# A nanobody against a Zixibacteria protein-tyrosine-phosphatase

The target is a protein-tyrosine-phosphatase from a candidate division Zixibacteria bacterium: MAEDQNNLFRVLFVCTGNTCRSPMAHGILRKMAAEEGLDFMDVESAGIGTYNGYPPSGYAVQTALRDDVDISDVHSTQLTPELMKEADIVIAMAKNHYDRMRSLYPENFHKVYMLKAFPDQNGDDSLSVADPIGLDAKFYERTYAEIKWELERIWPDIKKRYQNKLGKQI

The starting nanobody, numbered sequentially along its chain, is: QVQLVESGGGLVRPGGSLRLSCAASGSIAPFNIMGWYRQAPGKQRELVARISSRLNTQYADSVKGRFTISRDNAKNAVYLQMNSLKPEDTAVYYCNAYTKGGNKPNYWGQGTQVTVSS

Predicted structure:
């Protein structure tokens, strides 16, 4: 069965480089899960156009640290068919990531959402998180705040899906 | 070269107790998650209990209230206290562990037999 109880519950964030937006989302959700003792939630992130091993952008690291979120260990990872298959929820940061995954991974697209649309499966570009790369620290701060607000909005639904997959642990 | 070694299995009467132990051989950092799975003859292997390095736990419904999982992070060891044992608990019990970044167990022990019988 694809929902073998041996597996953890995986949330996968996807952007282009996996150095700005998705590492910040990765760190925020990981901290939220840890604070509530949801240690069988596996948070990952990847990029549709990157190489493995790049550190997060300095502004992303700095911005997250102001909120006591450490993303310095989140090195870039190429998106792969295996990551798509193993994820329970895949969250695209913007429309272009959402559309790319629809094209490349149709078998797994049913679990792909834009962050700002979740839990609806909607690809409207007005729901994109803007790319902060190349912009100043203030822009990273606004981007981080937007991501955090959306993650807090969707957190109850994420927890419900976690509970449904892993049983009565919560 | 990590190996997980189980001990503590055996034959016990219904209503009895056993304590399983599992330790990792080799010098390694603590595993993210350690657990116990079991397999009865002709059945699929199933989760019994697992525990994170922060001591948060998950149990199968069939063992809740009867079994308690614990771990010693310094020894990289995991334990399963099994009370009020029933014949349906008869199985080979496997220790396992999850590495960082893995969503499935990466290491498995060879198993220890638990038999609950009059």
């Amino acid at each position: 069965m694809a929902e073998d109880q041996n597996n953890l519950f995986r949330v996968l964030f996807v952007c282009t480089g996996n150095t700005c937006r998705s590492p910040m989302a990765h760190g925020i959700l990981r901290k939220m899960a840890a604070e509530e003792g949801l240690d069988f939630m596996d948070v990952e992130s990847a990029g549709i156009g990157t190489y493995n091993g790049y550190p997060p952008s300095g502004y992303a690291v700095q911005t997250a640290l102001r909120d006591d979120v450490d993303i310095s260990d989140v090195h870039s990872t190429q998106l792969t068919p295996e990551l798509m298959k193993e994820a329970d929820i895949v969250i695209a940061m913007a429309k272009n990531h959402y559309d790319r995954m629809r094209s490349l991974y149709p078998e797994n697209f049913h679990k792909v959402y834009m962050l700002k649309a979740f839990p609806d499966q909607n690809g409207d570009d007005s729901l994109s998180v803007a790319d902060p790369i190349g912009l100043d620290a203030k822009f990273y701060e606004r981007t981080y705040a937007e991501i955090k607000w959306e993650l807090e909005r969707i957190w109850p639904d994420i927890k419900k899906r976690y509970q449904n997959k892993l049983g009565k642990q919560i | 070269q990590v190996q997980l070694v189980e001990s503590g299995g055996g034959l016990v009467r219904p209503g009895g107790s056993l304590r399983l132990s599992c330790a990792a051989s080799g010098s390694i950092a603590p595993f993210n998650i350690m657990g116990w799975y079991r397999q009865a003859p002709g059945k699929q292997r199933e989760l019994v209990a697992r525990i994170s390095s922060r001591l948060n736990t998950q149990y199968a419904d069939s063992v809740k209230g009867r079994f308690t999982i614990s771990r010693d992070n310094a020894k990289n060891a995991v334990y399963l206290q099994m009370n009020s044992l029933k014949p349906e608990d008869t199985a080979v019990y496997y220790c396992n562990a999850y590495t960082k970044g893995g969503n499935k167990p990466n290491y498995w022990g060879q198993g220890t037999q638990v038999t609950v019988s009059s």

All structures and binding outcomes here come from prediction rather than measurement.

## CDR2 and its partners in the other loops

The binder's Q58 rests on target F40 and hydrogen-bonds to the backbone of L166, while its K104 forms a salt bridge with target E86. What happens with Q58L and K104Y together? Predicted affinity falls sharply, and no reliable complex emerges. Neither new side chain can reproduce the old polar interaction, so either substitution could be responsible.

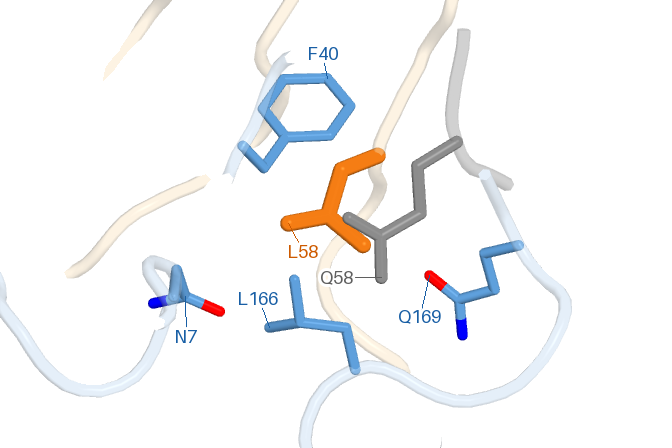
Q58L beside target N7, F40, L166 and Q169, with the old side chain gray, the new one orange and target residues blue. These views use one predicted model apiece and draw its polar contacts as dashes; some don't hold up in repeat predictions, and the text doesn't count them.

Binder N56 lies against target G37 and D39, hydrogen-bonding to the latter. What does the extra methylene of N56Q do? The mutant is predicted to bind worse. Q56 still touches D39, but the hydrogen bond and the G37 contact disappear and the nanobody shifts, suggesting that the longer amide fits awkwardly.

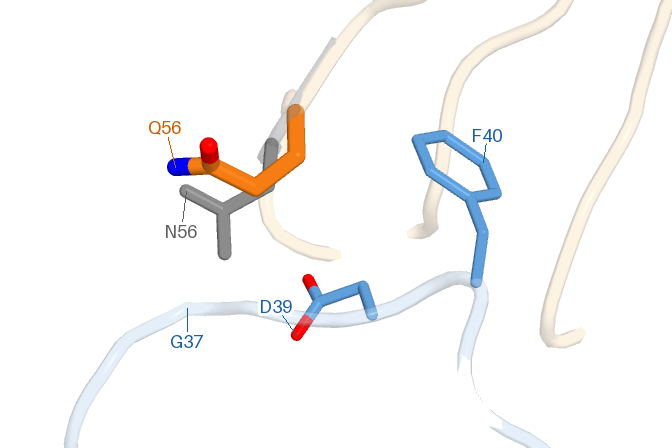
N56Q with target G37, D39 and F40.

Binder R50 leans on target F40 and hydrogen-bonds to the backbone of N6. How does an aromatic ring, R50F, fare? It comes out far behind in the prediction, with no dependable pose. Phenylalanine could pack against F40 in principle, but it lacks the hydrogen-bond donors that probably secure this spot.

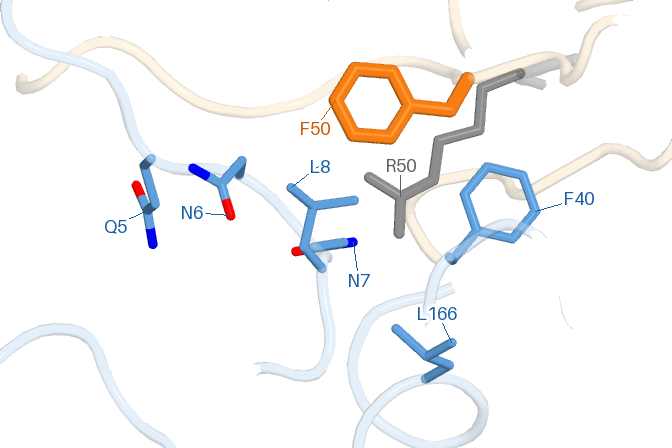
R50F among target N6, N7, L8 and F40.

What about a polar residue there, R50N, along with I51N at a neighbor that only grazes target F40? This mutant is predicted to bind far worse and cannot be placed with confidence. Asparagine may be too short to do arginine's job, though I51N could also disturb the nanobody's own packing.

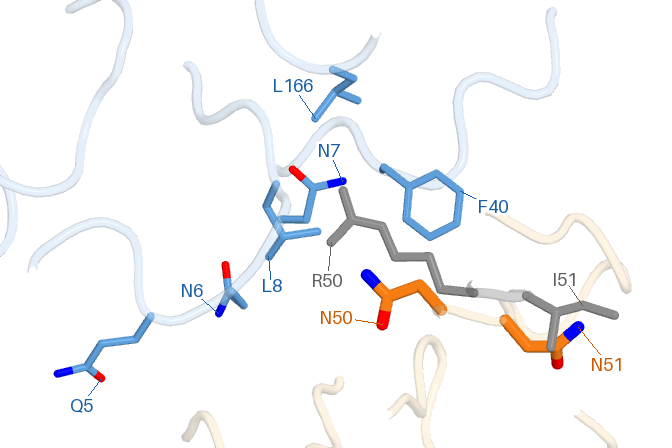
R50N and I51N near target N6, N7, L8 and F40.

Binder S52 hydrogen-bonds to target D39, while N103 in CDR3 pairs backbones with target L8 and touches R10. Where do S52R and N103G lead? Predicted affinity drops steeply, leaving no convincing pose. Arginine may crowd the serine's site, or glycine may loosen CDR3.

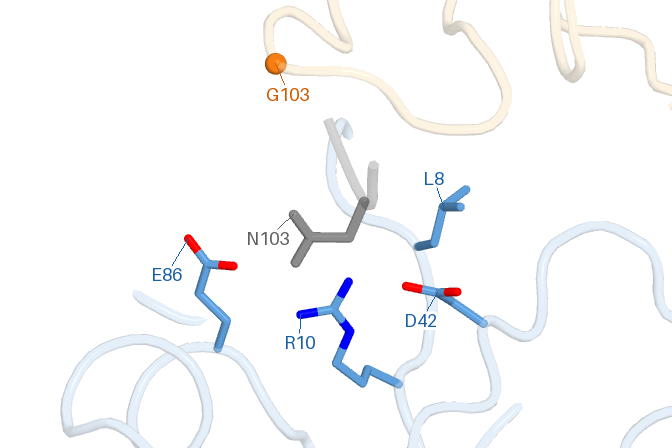
N103G with target L8, R10, D42 and E86.

P30 in CDR1 has no lasting target contact, whereas binder Q58 reaches target F40 and L166. What follows from P30I with Q58N? The pair comes out behind in the prediction. N58 keeps F40 but loses the bond to L166, and the pose moves, separating binder I33 from target L8. Shorter reach is a plausible cause, although P30I may contribute.

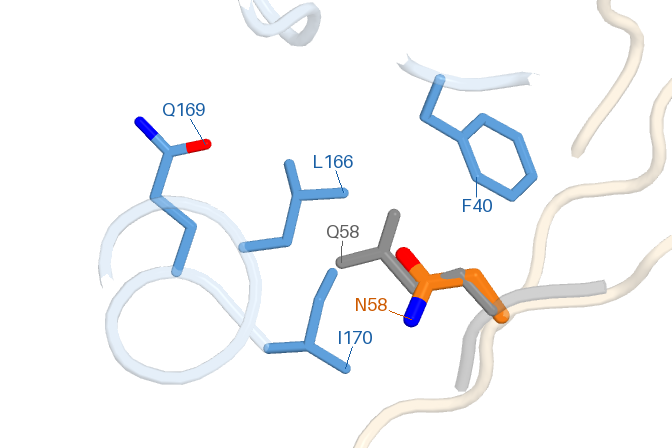
Q58N near target F40, L166, Q169 and I170.

Binder Y98 touches target L8 and hydrogen-bonds to the backbone of N6. What if Y98R accompanies S52R, which replaces the serine bonded to target D39? The mutant is predicted to bind much worse, and its placement is uncertain. Both mutants containing S52R fare badly, which casts suspicion on that substitution without isolating it.

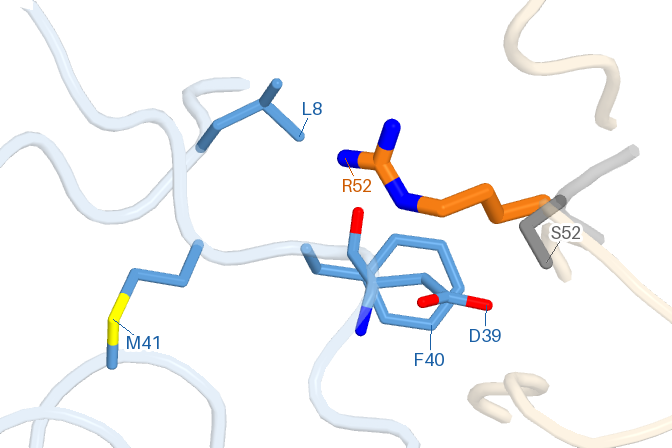
S52R with target L8, D39, F40 and M41.

Binder R54 forms a salt bridge with target D39 and lies against the helix residue A34, bonding to its backbone. What does R54I change? Predicted affinity falls a long way, and no trustworthy pose remains. Isoleucine offers neither charge nor side-chain hydrogen bonds, so arginine's polar tip probably serves as an anchor.

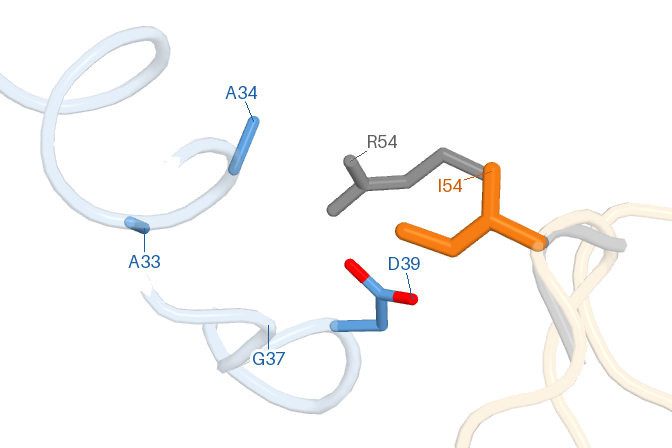
R54I beside target A33, A34, G37 and D39.

## CDR3 and the edges of the interface

Binder N103 meets target L8 through its backbone and also touches R10. How does N103T do alone? It is predicted to bind better and replaces the starting sequence as the best design so far. T103 keeps those contacts and adds packing against target N7 and D42, although binder Y98 loses its bond to target N6 and binder K104 its bridge to E86. Branched threonine favors an extended backbone, which may suit the pairing with L8.

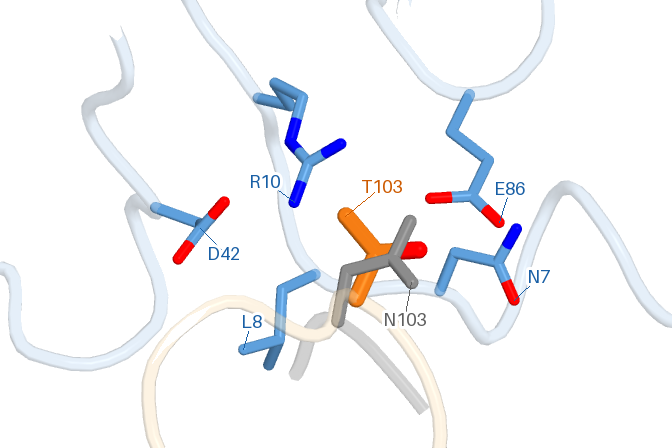
N103T among target N7, L8, R10 and D42.

Binder N56 hydrogen-bonds to target D39, and binder G102 only brushes target L8, R10 and D42. What comes of adding N56I and G102N? Predicted affinity rises, and both substitutions are carried forward. I56 rests against D39, while N102 scarcely reaches L8. These contacts do not explain the gain or show which substitution supplies it.

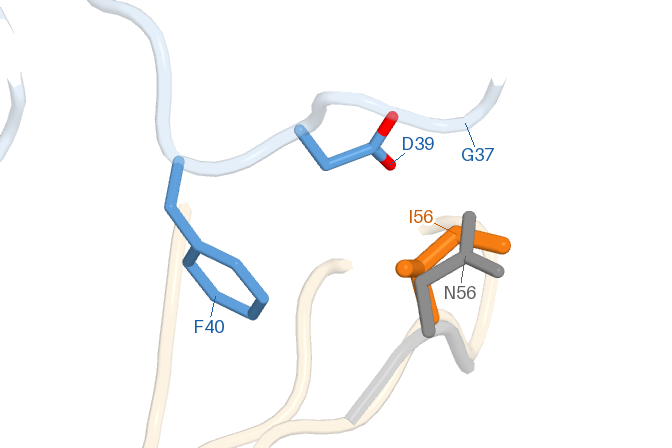
N56I beside target G37, D39 and F40.

A29 in CDR1 makes no sustained contact with the target. Does A29S matter? Predicted binding is essentially unchanged, so alanine stays. The serine likewise finds no steady partner, which probably accounts for the indifference.

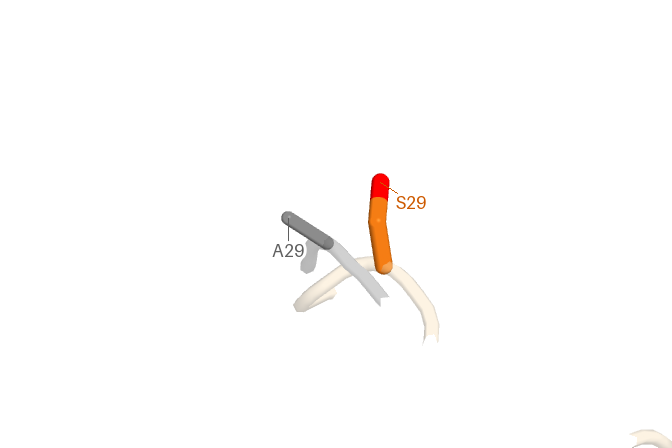
A29S, with no target residue near enough to draw.

P105 in CDR3 also lacks a stable target contact. Does P105A matter? This mutant comes out ahead in the prediction and becomes the best design so far. A105 makes no steady contact either, but the pose shifts: binder N96 now hydrogen-bonds to target N6, and binder Y98 to target R10. Binder K100 moves away from the like-charged target R30, giving up a salt bridge with target D73. Removing proline's backbone constraint may let the loop settle more favorably.

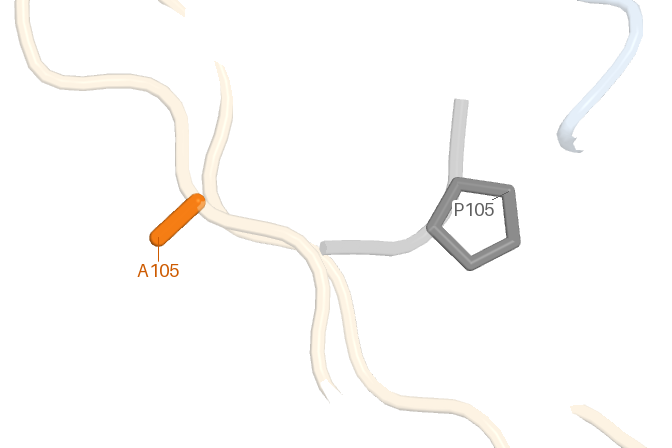
P105A, with no target residue within drawing range.

In this new pose, binder N102 hydrogen-bonds to target N18 and S45 and to the backbones of S45 and H75. What does N102K bring? Predicted affinity falls. Lysine keeps those partners and adds target T77 and V74, but binder K104 loses its packing on target E44, and binder W108 its bond to target Q5. Accommodating the longer side chain may cost contacts elsewhere.

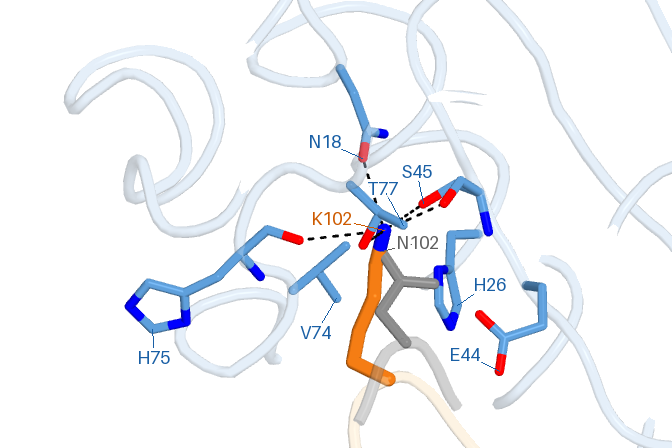
N102K among target N18, S45, V74, H75 and T77.

Binder N96, at the base of CDR3, hydrogen-bonds to target N6. How does N96K compare? It lands far behind in the prediction. K96 still bonds to N6 and also reaches the backbone of target Q5, yet binder Y98 loses its bonds to target R10 and D42, and binder I33 leaves target L8. The local gain seems to disturb the wider fit.

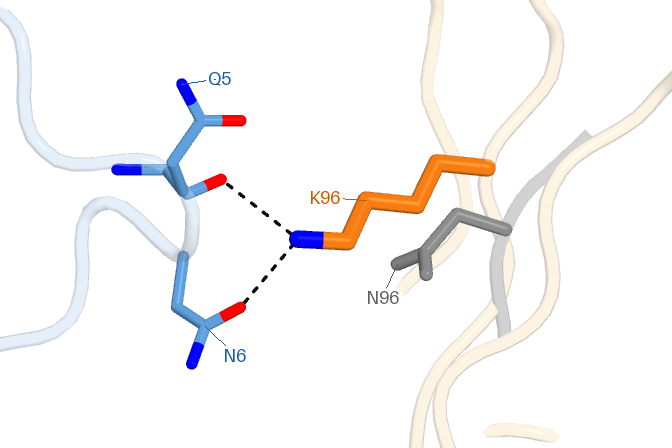
N96K beside target Q5 and N6.

Binder G101 hydrogen-bonds through its backbone to target D42. What happens when G101R gives it a side chain? The mutant is predicted to bind far worse. R101 finds no steady partner, and the nanobody shifts, breaking the bonds from its R50 and N96 to target N6. The loop probably depends on glycine's small size or backbone freedom.

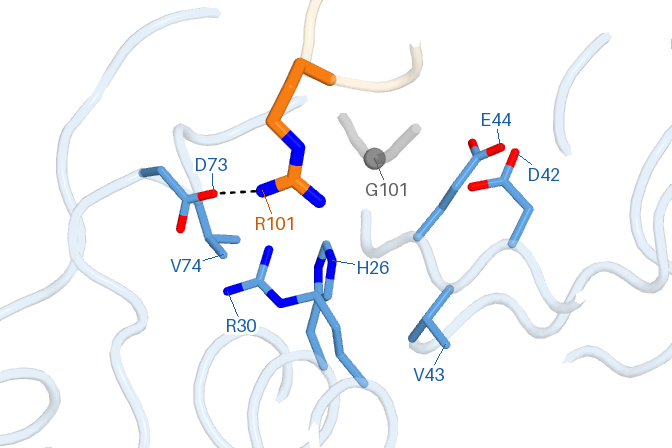
G101R with target H26, R30, D42, E44 and D73.

## The contacts at target D39 and S45

Binder I56 sits against target D39. What does the reversion I56N do? It comes out about level in the prediction, and isoleucine is retained. Asparagine regains the hydrogen bond to D39, so that bond appears dispensable here. This hints that G102N supplied the earlier joint gain, though the pose has since changed.

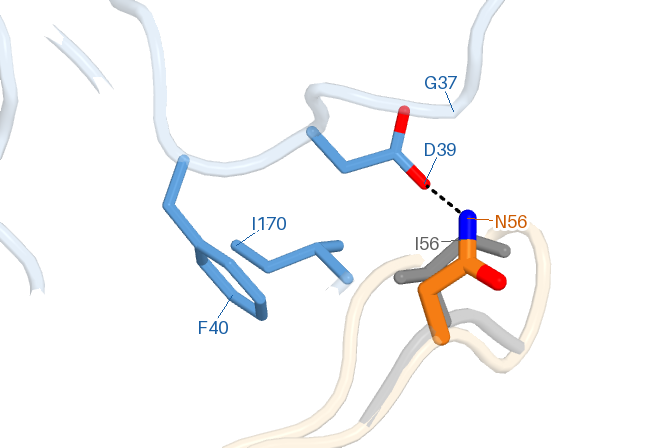
I56N near target G37, D39, F40 and I170.

Leucine is close to asparagine in size. How does N102L fare where the binder's amide meets target N18, S45 and H75? Predicted affinity falls sharply. L102 lies against target E44 and T77, and the hydrogen bonds are gone. Since lysine preserves them and suffers less, polar bonding probably matters more here than size alone.

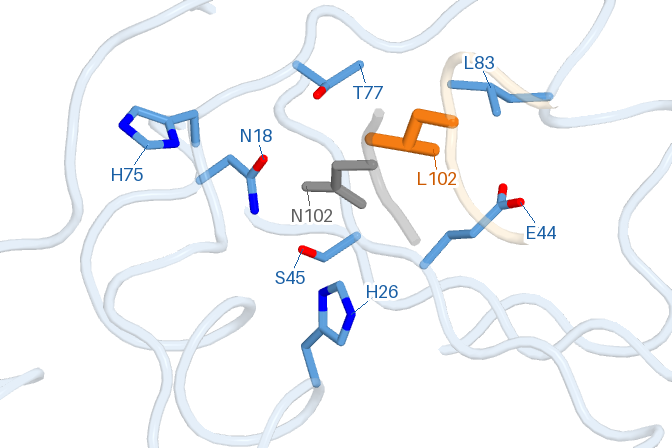
N102L among target N18, E44, S45, H75 and T77.

## The interface as a whole

The best design overall carries N56I, G102N, N103T and P105A. It has a confidently modelled interface and is predicted to bind far better than the starting nanobody.

Its sequence is: QVQLVESGGGLVRPGGSLRLSCAASGSIAPFNIMGWYRQAPGKQRELVARISSRLITQYADSVKGRFTISRDNAKNAVYLQMNSLKPEDTAVYYCNAYTKGNTKANYWGQGTQVTVSS

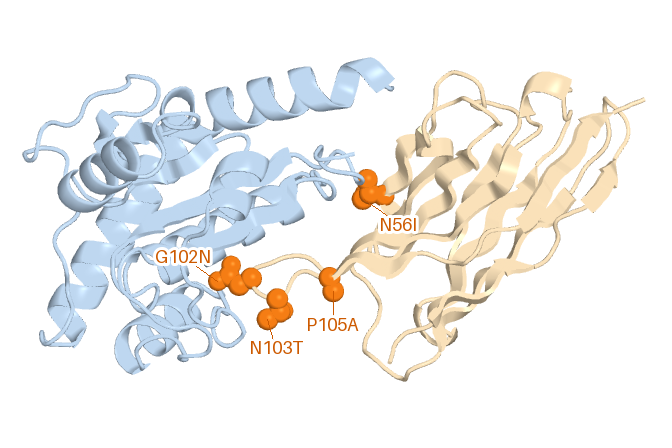
The final complex, with the target pale blue, the binder pale orange and the substituted side chains as orange spheres.

What does this target want from a binder? In CDR2, the predictions favor arginine at 50 to reach the backbone of target N6 and N7, and arginine at 54 to engage target A34 and D39. A small serine at 52 and a glutamine at 58 also look worth keeping, though they are only tested in double mutants. Position 56 accepts isoleucine or asparagine, while glutamine does less well.

In CDR3, the predictions favor compact side chains: asparagine at 96 for target N6, glycine at 101 against target D42, asparagine at 102 for target N18, S45 and H75, threonine at 103 alongside target L8, and alanine over proline at 105. They argue against hydrophobic replacements at binder positions 50, 54 and 102, and against long, positively charged side chains at 96, 101 and 102, even when these add local contacts.